Designing a minibinder against a PhnB-like domain-containing protein

The target was a PhnB-like domain-containing protein from Actinomycetes.

Target sequence: MTSTTQIHARIVPNLWFDTQALEAAEHYIDAFGGNGRIVSTTPAHPGAPSPQDVPMVVEFELDGQSFVGINGGPQFTFSEAVSLEVRVKNQEELDRIWTALVAGGEEQPCGWLKDKYGLSWQITPAAYHELMARGDAEANERLMTAVLATFGKFDVAALEAAYRSEDGR

Starting binder sequence: SKEAEIRAVREQLRRELEVLQEEMLARMRELVGAGMNSPAALRYLNDVYIALAMKHVRRANRIIAEIRRR

In silico complex, binder last:
Amino acid sequence: MTSTTQIHARIVPNLWFDTQALEAAEHYIDAFGGNGRIVSTTPAHPGAPSPQDVPMVVEFELDGQSFVGINGGPQFTFSEAVSLEVRVKNQEELDRIWTALVAGGEEQPCGWLKDKYGLSWQITPAAYHELMARGDAEANERLMTAVLATFGKFDVAALEAAYRSEDGR
Amino acid sequence: SKEAEIRAVREQLRRELEVLQEEMLARMRELVGAGMNSPAALRYLNDVYIALAMKHVRRANRIIAEIRRR
């Protein structure tokens, strides 16, 4: 069979770890309910500066998105300047993914968290995005007030209630 | 005790965040009064709050880590 090489993913985040790239990839796959896989690993070689008992490079997928984990040593660290946003469908999914990702890390305001490797995540309900997009400015102001008051993970019902207002609007 | 010190740090953080939240709400009312209340404008306001709040959170977490090491 003659095959034409296709570029399946055009943008592939490369995540720099000290030595934890495989551990992190497996952790993320588990956090996503097994919706991911390790595509390949590149073993360390004797001349590399990296530890010999971990792979140098890990290719993996989460929810169909390609990633690369690099075990490049401690010279780079993650910052909040880049974050991964996960848009979840309901409170059950939000709680599950939040609990898994925040373990060993830090809760942050308004649906942000820093995981145990220092990577920044935003876990946001699809409902928040859908409500904001309706364009009702007064309802969006109430929704944003509830967002601003949130430390840690969102409460979907509370956001929806703020949007709707108690006076039946 | 270490637990009491950590509780005090967390309480101080809570107070600092409440002040920031009130400031951001006041800023939101000003933007809305000027007609700048699109989803993008409200998102920007939230992003500003997050950036400012994270400075306080990071400092509090460093202090707690130091207390735990003692």

Every structure and outcome below came from computational prediction, with nothing measured at the bench.

1. Y49L with N61K was predicted to be strongly deleterious relative to the reference, meaning the best design so far, here the starting binder. On the binder's second helix, Tyr49 had rested against target Cys110 and Leu148, and Asn61 had hydrogen-bonded to target Glu106. The variant could not be placed reliably on the target, and either mutation might have been responsible.

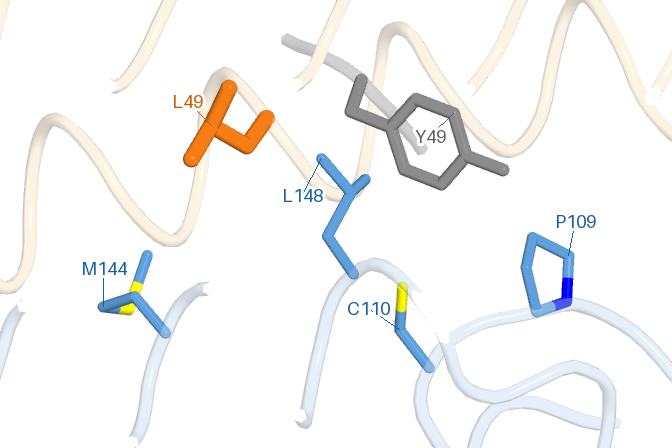
Y49L beside target Cys110 and Leu148, with the old side chain gray, the new one orange and target residues blue. Each close-up shows one of several predicted models, with close polar atoms joined by dashes; a bond that most other predictions lack is treated as absent in the text.

2. N61E alone sharply reduced predicted binding. No dependable complex emerged, but the chemistry suggested a cause: a neutral hydrogen-bond donor had become a carboxylate, which would repel target Glu106.

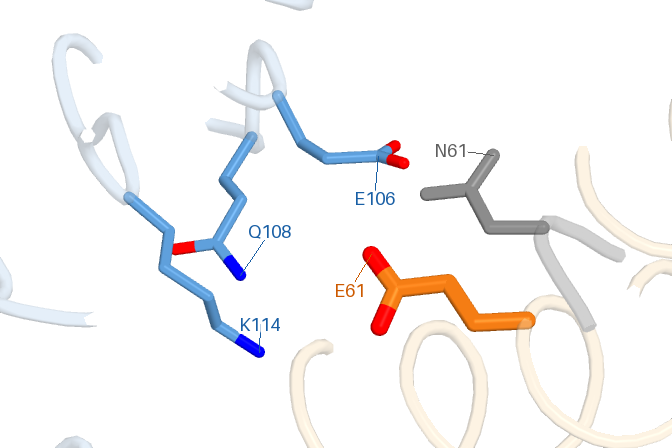
N61E with target Glu106, Gln108 and Lys114.

3. R58M was predicted to be neutral and was not kept. Binder Arg58 had formed a salt bridge with target Glu80 while lying near the positive charge of target Lys114. Methionine only grazed Glu80, so the loss of an attraction may have been offset by relief from a repulsion.

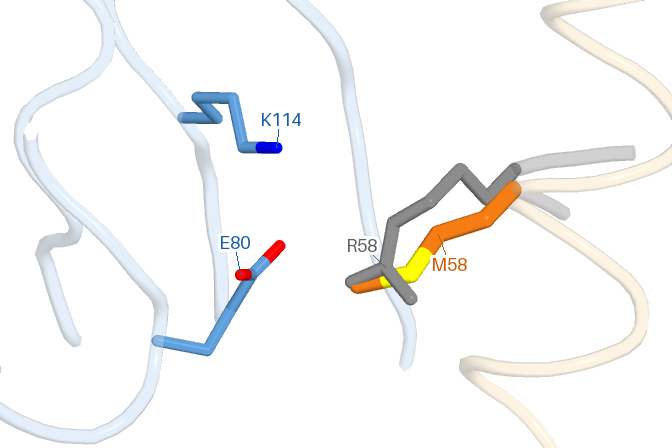
R58M with target Glu80 and Lys114.

4. M28F with K55P was predicted to be beneficial, and both mutations entered the reference. On the binder's first helix, Met28 had lain against target Met144, whereas Phe28 met target Asn140 and Glu141. Binder Leu25 now reached Met144 and binder Arg29 formed a salt bridge with Glu141, although binder Asn46 and Met54 lost some packing. Neither lysine nor proline at binder position 55 touched the target steadily, and proline usually strains a helix. The ring was thus the likelier contributor, but neither mutation was tested alone.

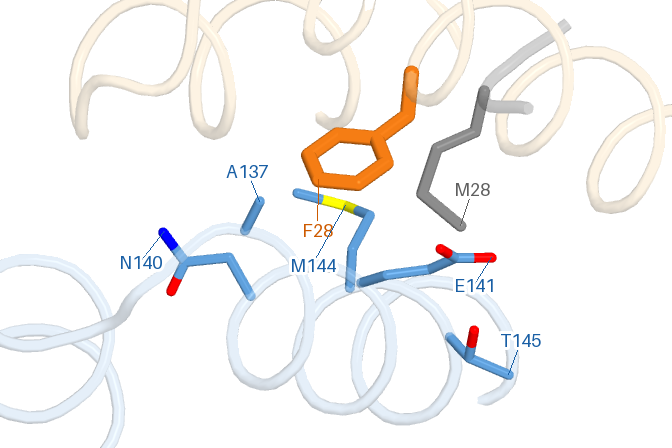
M28F with target Asn140, Glu141 and Met144.

5. M24Y left predicted binding essentially unchanged and was not adopted. Binder Met24 had only brushed target Leu148, and tyrosine settled against it. Other contacts came and went, with binder Leu25 losing target Met144 and binder Asn46 regaining it, so the gains and losses may have balanced.

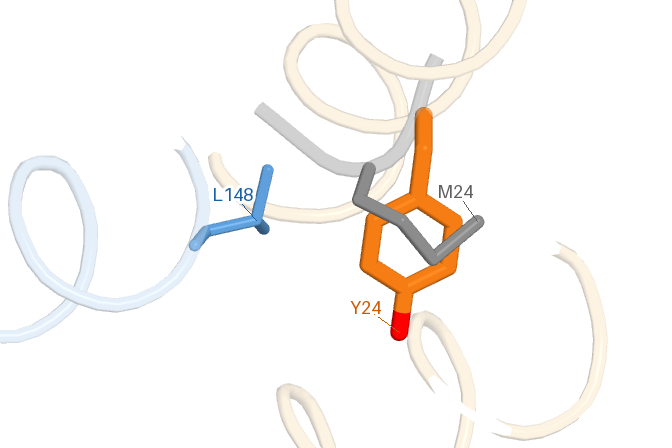
M24Y near target Leu148, with the old binder superimposed on the new pose.

6. Q21R was predicted to be damaging. Gln21, on the binder's first helix, had both packed against target Leu148 and hydrogen-bonded to its backbone. Arginine kept the packing and extended it to target Ala149 but lost the hydrogen bond, which was apparently worth more than the added contact.

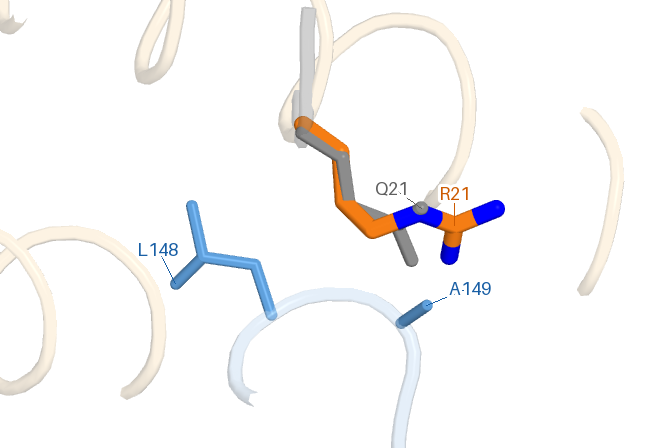
Q21R with target Leu148 and Ala149.

7. With F28K and L42V together, predicted binding was greatly reduced, and no credible bound arrangement remained. Binder Phe28 had covered target Asn140 and Glu141, while binder Leu42 had reached from the second helix to target Met132, Asn140 and Met144. Losing the ring and shortening the leucine probably stripped packing from the same patch, though their shares could not be separated.

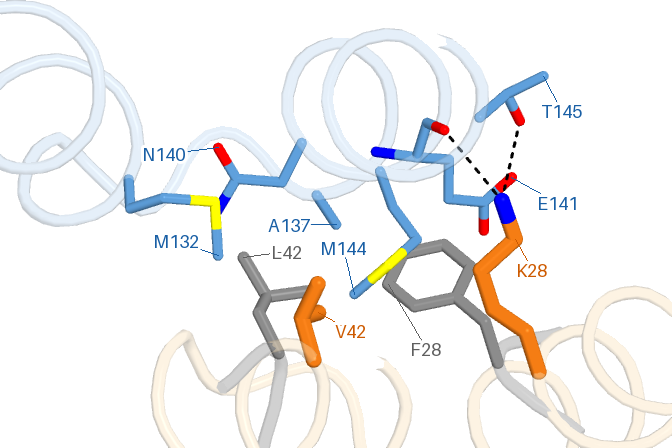
F28K and L42V with target Met132, Asn140, Glu141 and Met144.

8. F28N was predicted to be deleterious. Asparagine lost the ring's contact with target Asn140 and scarcely reached target Glu141. Even polar residues offer carbon atoms to pack against, and a small amide probably covered too little of that surface.

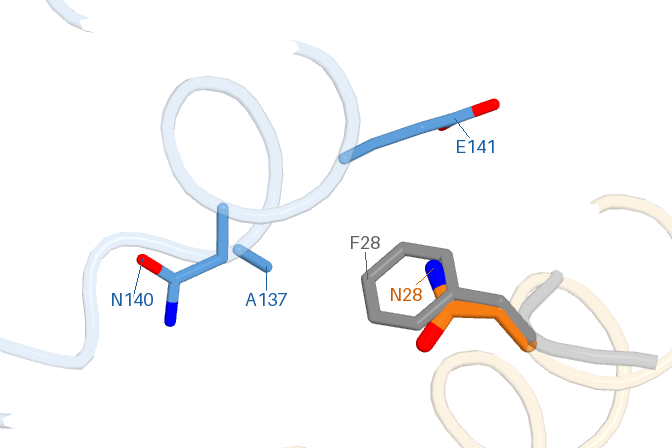
F28N with target Ala137, Asn140 and Glu141.

9. Combining F28P with R58M reduced predicted binding. Binder Pro28 kept only a glancing contact with target Glu141, and binder Met58 gave up the salt bridge to target Glu80. Because R58M had been tolerated in the starting binder, suspicion fell on the proline, which removed the aromatic ring and could also have disturbed the first helix.

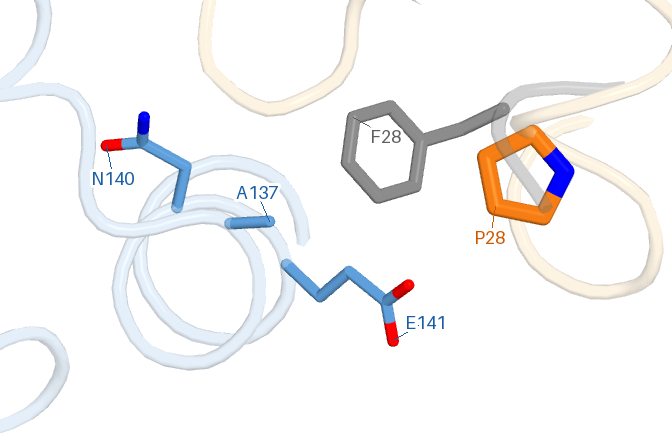
F28P with target Ala137, Asn140 and Glu141.

10. For F28R, the predicted effect was damaging. Arginine might have paired with target Glu141, yet it hardly touched that residue and lost the packing on target Asn140. Length and a complementary charge seemed a poor substitute for a broad, nonpolar ring.

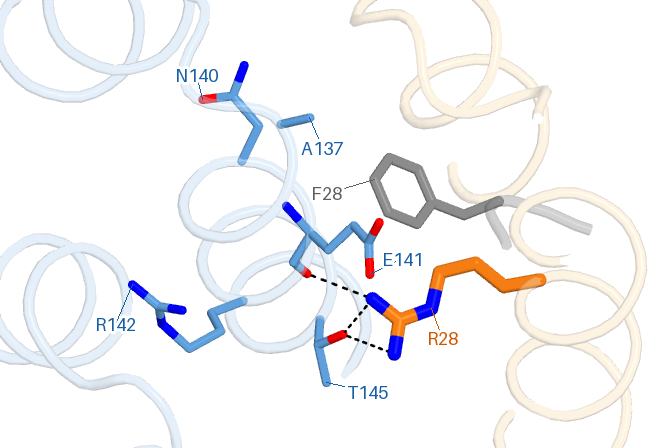
F28R with target Asn140, Glu141 and Arg142.

11. L17Y was predicted to be severely deleterious. Leu17, on the binder's first helix, had sat against target Phe151. Tyrosine retained that contact and added target Pro109, but binder Val57 lost its own contact with Phe151. The larger, more polar side chain may have crowded this hydrophobic cluster, although the contacts, several of them gains, did not explain so large a drop.

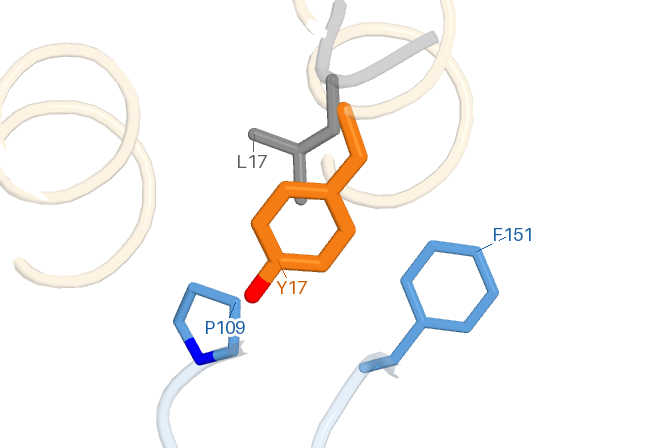
L17Y with target Pro109 and Phe151.

12. L17H with F28M greatly reduced predicted binding and left the binder's placement uncertain. Histidine put a polar ring where leucine had met target Phe151, while methionine replaced the ring lying on target Asn140 and Glu141. The starting binder had achieved a modelled complex with Met28, which pointed toward L17H without isolating it.

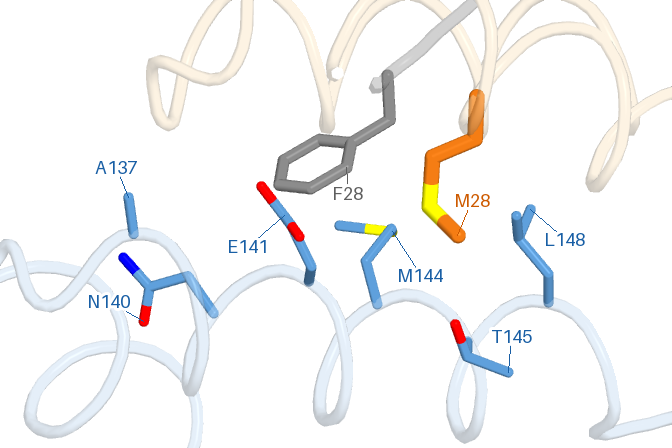
F28M with target Asn140, Glu141 and Met144.

13. Y49L on its own was predicted to be highly damaging. With binder Tyr49 no longer spanning target Cys110 and Leu148, no trustworthy complex was obtained. Leucine is hydrophobic but probably lacked the reach to bridge that loop and helix. This mutation could therefore have accounted for the first variant's outcome, leaving the effect of N61K unknown.

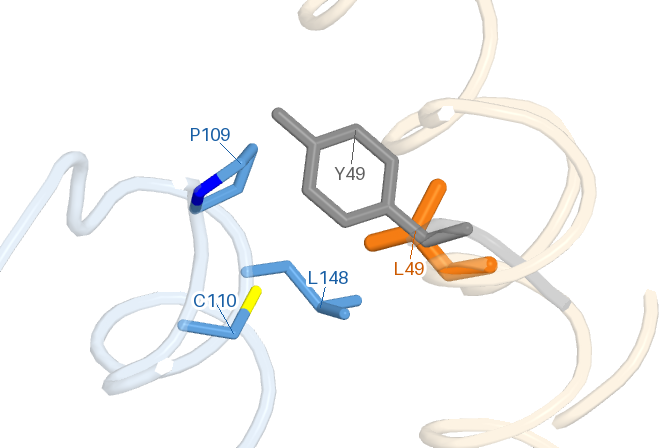
Y49L with target Pro109, Cys110 and Leu148.

14. M54L was predicted to be tolerated. Met54, on the binder's second helix, had leaned on target Gln108, and leucine kept that contact while adding target Glu80. The extra packing on this polar surface brought no clear advantage, so the reference stood.

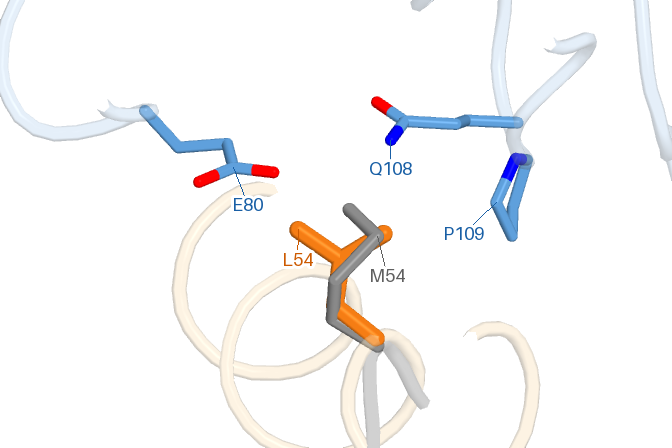
M54L with target Glu80, Gln108 and Pro109.

15. Predicted binding was about the same with M54V. The shorter, branched valine exchanged target Gln108 for target Glu80, while binder Ser38 gained hydrogen bonds to target Asn140 and the backbone of target Gly135. The Gln108 contact appeared replaceable.

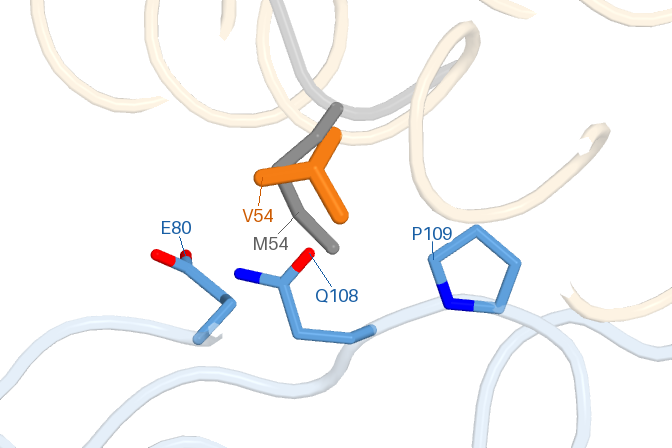
M54V with target Glu80, Gln108 and Pro109.

16. R58Y was predicted to be neutral. Tyrosine replaced the salt bridge to target Glu80 with a hydrogen bond and packing, and it brought no positive charge near target Lys114. As with methionine, the result suggested that binder position 58 did not need a charge.

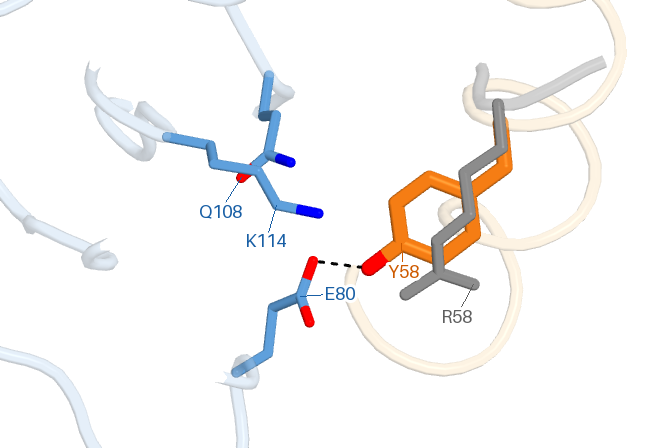
R58Y with target Glu80, Gln108 and Lys114.

17. M54Y made no appreciable difference to predicted binding. The ring contacted target Glu80 instead of target Gln108, and binder Arg58 lost its salt bridge to Glu80, while binder Met24 and Ser38 gained contacts elsewhere. Position 54 evidently accepted quite different shapes, and the reference kept both Met54 and Arg58.

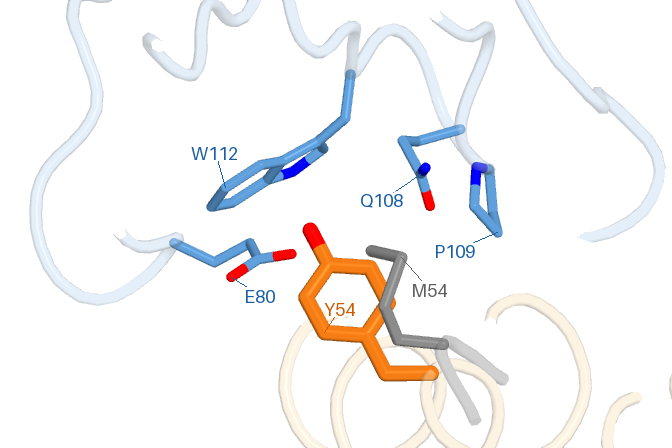
M54Y with target Glu80, Gln108 and Trp112.

18. N61Y was predicted to be advantageous and was carried into the reference. Binder Asn61 had hydrogen-bonded to target Glu106, whereas tyrosine lay against that residue and hydrogen-bonded to the backbone of target Glu107. An uncharged ring with a polar tip plausibly suited this acidic strand, offering packing without the repulsion suspected for glutamate. Distant contacts also shifted, including a new hydrogen bond from binder Ser38 to target Asn140.

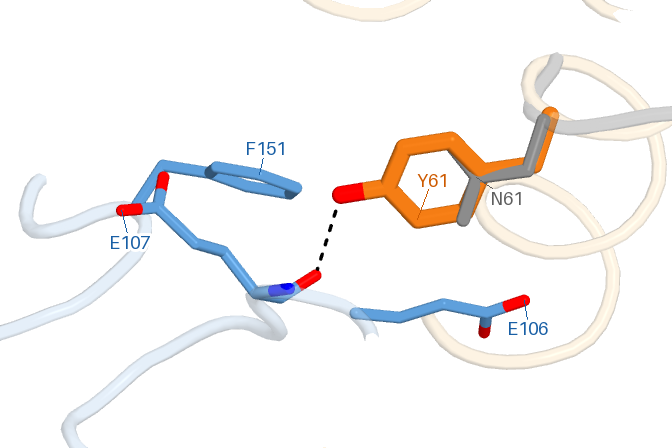
N61Y with target Glu106 and Glu107.

19. L25R reduced predicted binding. Leu25, on the binder's first helix, had nestled against target Met144 and Thr145, but arginine kept only Thr145. Binder Ser38 and Leu42 also lost contacts, and a new salt bridge between binder Arg43 and target Glu85 did not make up the difference. A charged side chain was probably a poor cover for the hydrophobic Met144.

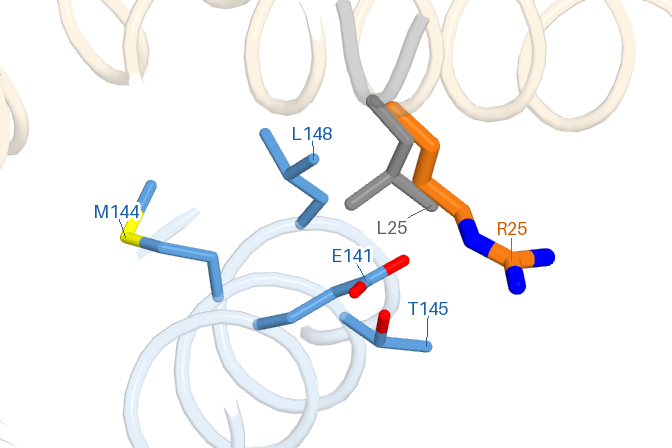
L25R with target Glu141, Met144 and Thr145.

The best design overall was variant 18, carrying M28F, K55P and N61Y. Its predicted binding was greatly improved over the start, and its interface was modelled with confidence.

Final binder sequence: SKEAEIRAVREQLRRELEVLQEEMLARFRELVGAGMNSPAALRYLNDVYIALAMPHVRRAYRIIAEIRRR

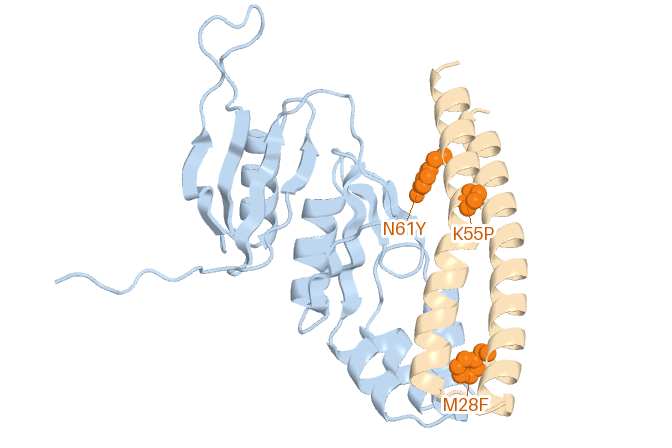
The final complex, with the target pale blue, the binder pale orange and side chains that differ from the start as orange spheres.

On the binder's first helix, the predictions favored nonpolar side chains of suitable size: Leu17 against target Phe151, Leu25 against target Met144 and Thr145, and Phe28 across target Asn140, Glu141 and Met144. Among them, binder Gln21 supplied an amide for the backbone of target Leu148. On the second helix, they favored Tyr49 bridging target Cys110 and Leu148, and Tyr61 along target Glu106 and Glu107. Binder Leu42 packed extensively around target Met132 and Met144, though it was never varied alone. Binder positions 24, 54 and 58 tolerated the replacements tried, and Pro55 was retained without separate evidence of benefit.

The predictions argued against tyrosine at binder position 17, arginine at 21 or 25, and shrinking Tyr49 to leucine. They also disfavored replacing Phe28 with a polar or charged residue, or probably proline, and placing a negative charge at position 61 beside the target's acidic strand.